Student: How does a binder cover a site that mixes greasy side chains with polar and charged ones, without burying a polar group unpartnered? The target is a nuclear transport factor 2 family protein from Actinoplanes: MSELASRLVRVLDEKRYDAMASVFTEDAVVATPTGEARGLAALVEKAQTNRPDGVMTQSFLTNQLITVDGATATIDANLLVVFIREGGSSNLFGERYHLTAVRTAHGWRISRVGGTPLWEAPVPDLKRLVP

The starting binder is a nanobody: EVQLVESGGGLVQAGGSLRLSCAASGRTFSDYSMGWFRQAPGKERTFVARISSIGDVTYYADSVKGRFTISRDNAKNTVYLQMNSLKPEDTAIYYCAAEKLESALLLKKYWGQGTQVTVSS

Tutor: It has to match both shape and chemistry. All the structures and binding outcomes here are computed, and none is measured. Numbering is sequential along each chain, not by an antibody scheme.

Student: Is the binder with Glu102→Thr, in CDR3, predicted to be weaker or stronger?

Tutor: Weaker. The substitution removes a negative charge, but neither version has a reliable placement on the target, so contacts cannot explain the decline. The starting design remains the current lead.

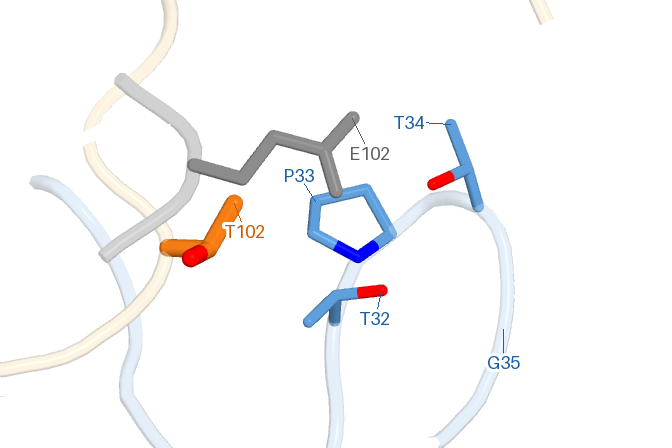
Glu102→Thr near target Thr32 and Thr34, with the old side chain gray, the new one orange and target residues blue. Only one of the repeated predictions is pictured each time, with dashes for its possible hydrogen bonds; the text goes by what most predictions agree on, which may be fewer bonds.

Student: Would Tyr59→Arg + Ala104→Lys, in CDR2 and CDR3, make predicted binding worse or better?

Tutor: Worse. This adds two positive charges, but the binder's position stays uncertain and the cause is unclear. Neither is kept.

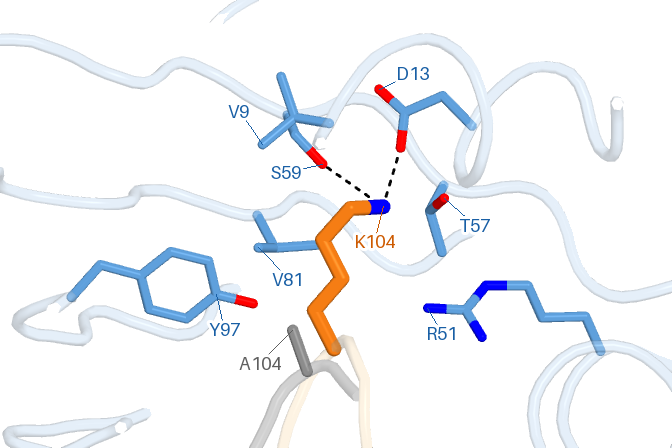
Ala104→Lys with target Asp13, Arg51 and Tyr97.

Student: Is predicted binding lost with Tyr59→Gly + Leu101→Gln?

Tutor: No, it rises greatly, making this the current lead. A well-defined complex now appears. In CDR3, Gln101 hydrogen-bonds to target Asn50 and rests against Phe83 and Phe93, while Gly59 just brushes the target's Gly87–Ser89 loop. Glutamine plausibly suits a spot where a polar group adjoins aromatic rings, and glycine may leave the loop room, but their effects cannot be separated.

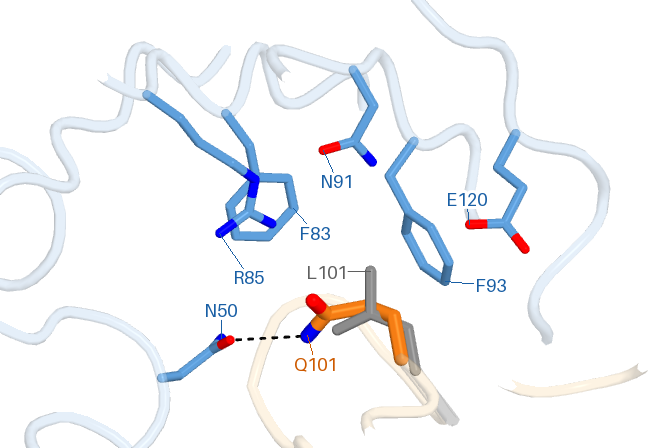
Leu101→Gln with target Asn50, Phe83 and Phe93.

Student: What is the expected outcome of Gly59→Tyr + Leu107→Phe, relative to the current lead?

Tutor: Likely much impaired, so both are dropped. Gly59 skims the target loop and CDR3's Leu107 lies against target Asn50. With rings at both positions, the binder has no dependable placement. Crowding at either is possible.

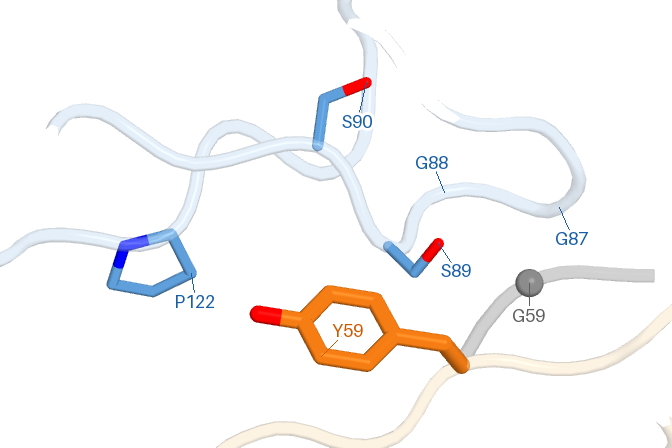
Gly59→Tyr beside target Gly87, Gly88 and Ser89.

Student: Does Glu102→Gln + Ser103→Phe damage modelled binding?

Tutor: It does, severely, and the lead stands. Glu102 hydrogen-bonds to target Thr34, and Ser103 lightly contacts Thr32, Asn50, Phe93, Glu95 and Pro117. The variant loses its defined position. A serine with so many neighbours may occupy a space too small for phenylalanine, though the lost charge could also matter.

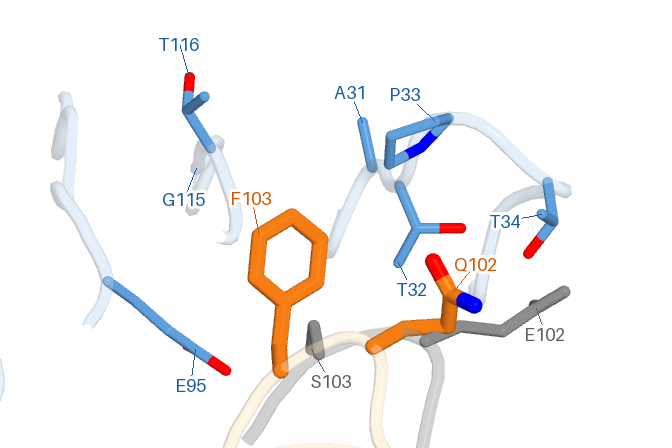
Glu102→Gln + Ser103→Phe with target Thr32, Thr34 and Glu95.

Student: Weaker or stronger, in prediction, with Gly59→Pro?

Tutor: Weaker, so glycine stays. Proline presses on target Gly88 and Ser89, which glycine only grazes, yet more contact brings no benefit. Its ring may crowd the loop or restrict the binder's backbone.

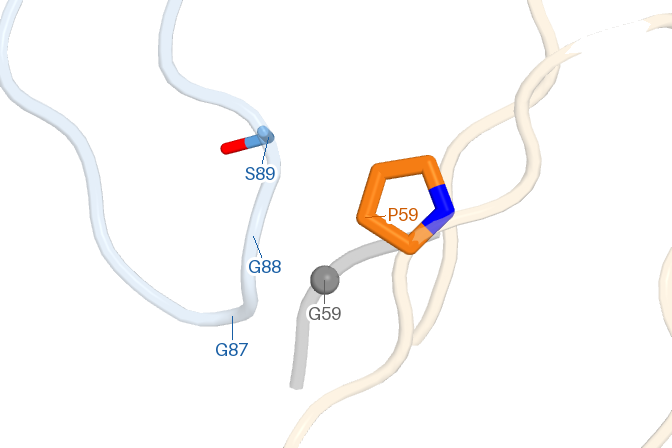
Gly59→Pro beside target Gly87, Gly88 and Ser89.

Student: Hypothetically, would Glu102→Leu + Ser103→Arg make binding worse or better?

Tutor: Far worse, by prediction, and neither is kept. The complex becomes uncertain again. Leucine's side chain cannot hydrogen-bond to target Thr34, and arginine puts bulk where serine sat among many target residues. Either could be responsible.

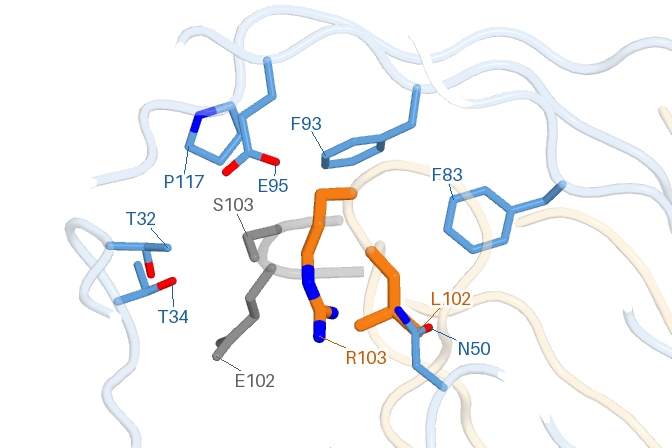
Glu102→Leu + Ser103→Arg, laid onto the earlier design's pose, with target Thr34, Phe93 and Glu95.

Student: Does computed binding decline with Gly59→Leu + Leu106→Trp?

Tutor: Yes, sharply, leaving the lead unchanged. CDR3's Leu106 nestles against target Val30, Glu36 and Lys46, and Gly59 borders the loop. With both enlarged, no convincing arrangement emerges, perhaps because one or both no longer fit.

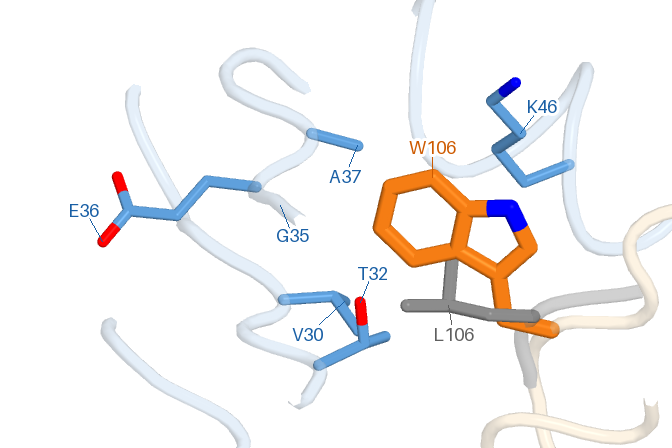
Leu106→Trp with target Val30, Glu36 and Lys46.

Student: How is Gln101→Leu + Leu106→Phe expected to compare with the current lead?

Tutor: Likely impaired, so it is set aside. Leu101 still meets target Phe83 and Phe93 but cannot make the hydrogen bond to Asn50. Phe106 keeps Glu36 and Lys46 while trading Val30 for Thr32. The binder's Ala104 gains a backbone hydrogen bond to target Arg51, and its Glu102 stops packing against Thr34. Losing the Asn50 bond is a plausible cost, but is not tested alone.

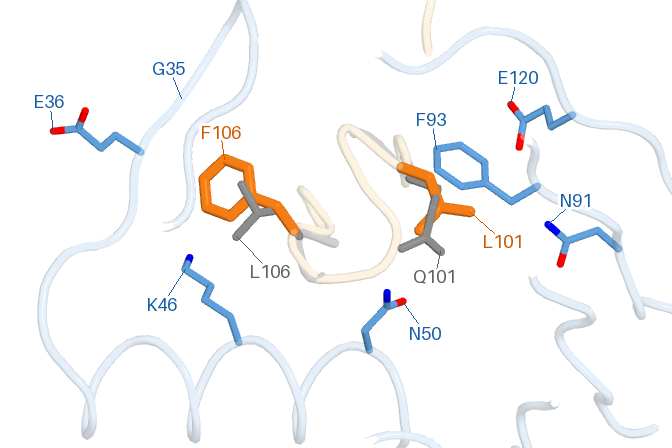
Gln101→Leu + Leu106→Phe with target Glu36, Lys46, Asn50 and Phe93.

Student: Is Arg50→Lys + Leu107→Pro predicted to damage binding?

Tutor: It is, heavily, and both are discarded. The binder's Arg50, in CDR2, lies against target Ser89 and Arg85, despite the latter's like charge, while Leu107 covers target Asn50. The variant has no trustworthy placement. Proline may distort CDR3, and lysine lacks arginine's flat hydrogen-bonding head.

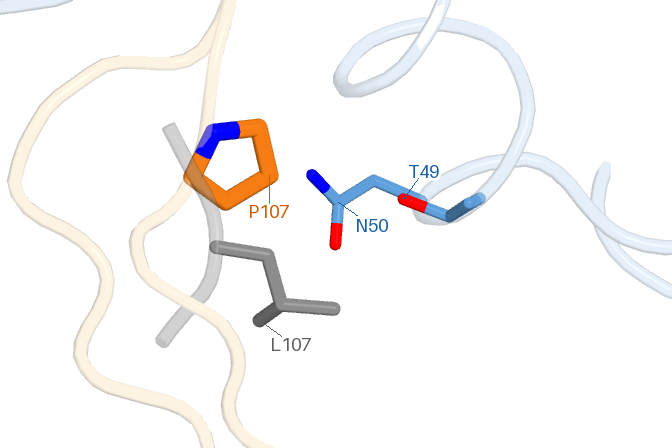
Leu107→Pro beside target Thr49 and Asn50.

Student: With Ser52→Thr + Leu105→Tyr, is modelled binding weaker or stronger?

Tutor: Stronger, and this becomes the current lead. In CDR3, Leu105 touches target Leu12 and Val30. Tyrosine keeps both, reaches Leu43, Lys46 and Ala47, and hydrogen-bonds to the backbone of Leu43, while its own backbone bonds to Asn50. The binder's Ala104 also gains contact with target Phe93, and its Leu106 with Thr32. Position 52, in CDR2, makes no consistent contact in either version. That points to tyrosine filling a greasy pocket and anchoring its hydroxyl, although threonine may contribute.

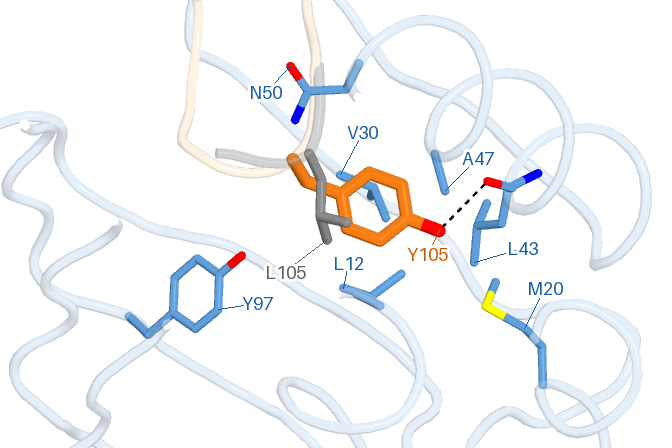
Leu105→Tyr among target Leu12, Val30, Leu43 and Ala47.

Student: Would Arg50→Lys + Val57→Ile, both in CDR2, be expected to make binding worse or better?

Tutor: Worse, so the lead holds. Lysine remains near target Arg85 and against Ser89, but hydrogen-bonds to that serine's backbone, whereas arginine bonds to its side chain. Isoleucine touches target Pro122 just as valine does. Such similar contacts leave the decline largely unexplained.

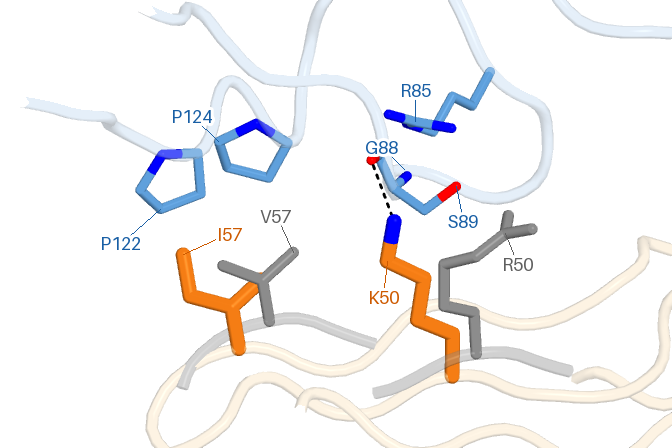
Arg50→Lys + Val57→Ile with target Arg85, Ser89 and Pro122.

Student: Is binding lost in the prediction with Gly55→Arg?

Tutor: No, it's gained, and this is now the current lead. In CDR2, Gly55 has no lasting target contact, whereas arginine leans on target Pro122. The binder's Ile54 newly meets Glu120 and Pro122, and its Arg50 exchanges packing against Ser89 for a hydrogen bond to that residue's backbone. The benefit seems to come from the long side chain and a better-seated CDR2, since no salt bridge appears.

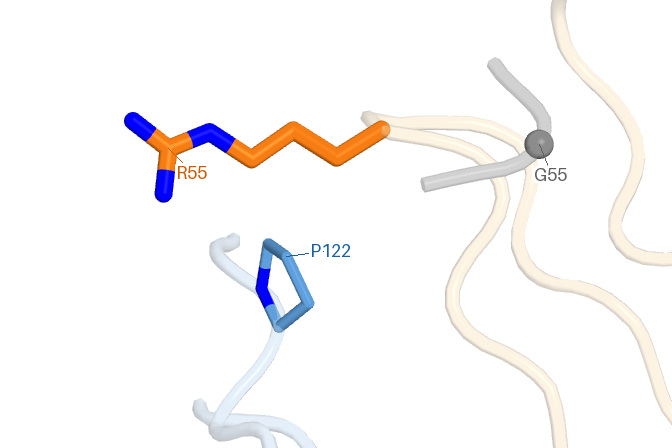
Gly55→Arg beside target Pro122, with the old binder laid onto the new pose.

Student: What outcome is expected for Arg50→Tyr?

Tutor: Likely much impaired, so arginine stays. Tyrosine removes the like-charge pairing with target Arg85 and rests on Gly88 and Ser89. However, it loses the packing against Arg85 and the hydrogen bonds to both the side chain and backbone of Ser89. Those interactions apparently outweigh any repulsion.

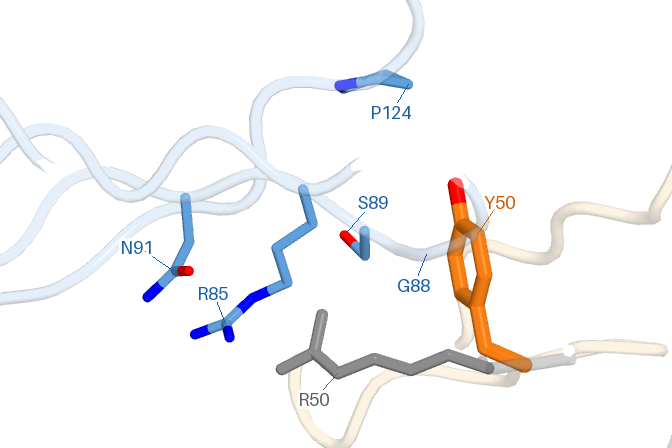
Arg50→Tyr with target Arg85, Gly88 and Ser89.

Student: Does Gly59→Tyr + Tyr105→Phe harm predicted binding?

Tutor: It does, greatly, and is not carried forward. Phenylalanine keeps tyrosine's pocket contacts but lacks the hydroxyl that bonds to the backbone of target Leu43. Tyr59 presses on target Gly88 and Ser89, where glycine hardly makes contact. The binder's Arg50 loses its Arg85 packing and Ser89 backbone bond, and Ile54 leaves Pro122. New contacts from Ser103 to target Thr32, and from Leu106 to Gly35 and Glu36, do not compensate. The missing hydroxyl, a displaced CDR2 or both could explain it.

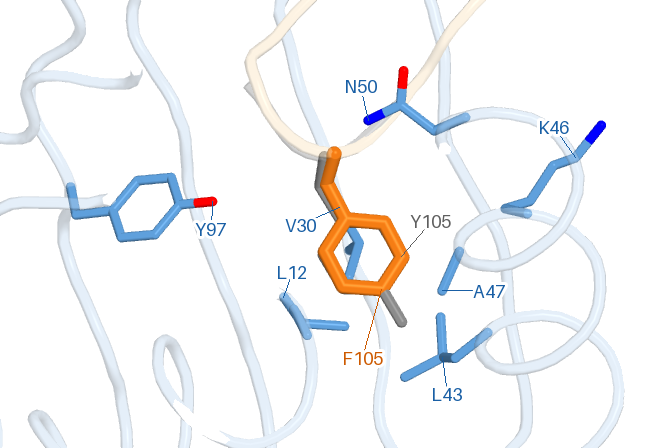
Tyr105→Phe among target Leu12, Val30, Leu43 and Ala47.

Student: Which design is best overall?

Tutor: The one with Ser52→Thr + Gly55→Arg + Tyr59→Gly + Leu101→Gln + Leu105→Tyr. It is predicted to bind far better than the start, with a confidently modelled interface: EVQLVESGGGLVQAGGSLRLSCAASGRTFSDYSMGWFRQAPGKERTFVARITSIRDVTGYADSVKGRFTISRDNAKNTVYLQMNSLKPEDTAIYYCAAEKQESAYLLKKYWGQGTQVTVSS

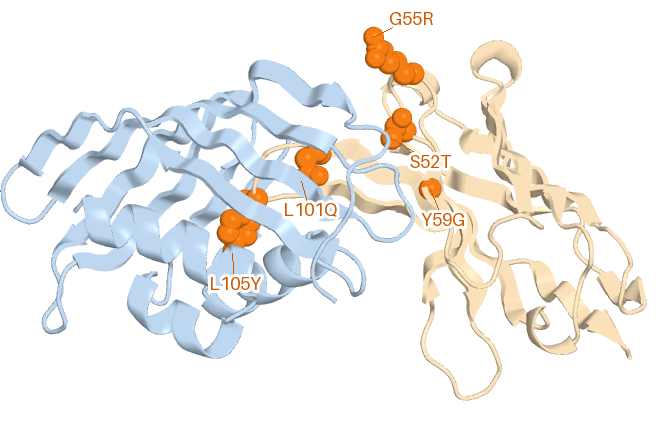
The final complex, with the target pale blue, the binder pale orange and side chains that differ from the start as orange spheres.

Student: So what does this target want from a binder?

Tutor: In CDR3, the predictions favor a hydroxyl-bearing ring at 105, filling the pocket around target Leu12, Val30 and Leu43, and glutamine at 101, bonding to Asn50 beside Phe83 and Phe93. They also favor keeping Glu102 for target Thr34, small residues at 103 and 104, and leucines at 106 and 107. Most of that evidence comes from paired substitutions.

In CDR2, single substitutions support arginine at 55, against target Pro122, arginine over tyrosine at 50, bonding to Ser89, and glycine over proline at 59. The binder's Ile54 and Val57 add greasy contact around Pro122.

The predictions argue against bulk at 59, 103 and 106, ring-shaped side chains at 107, and giving up hydrogen bonds merely to add hydrophobic surface or remove a like charge.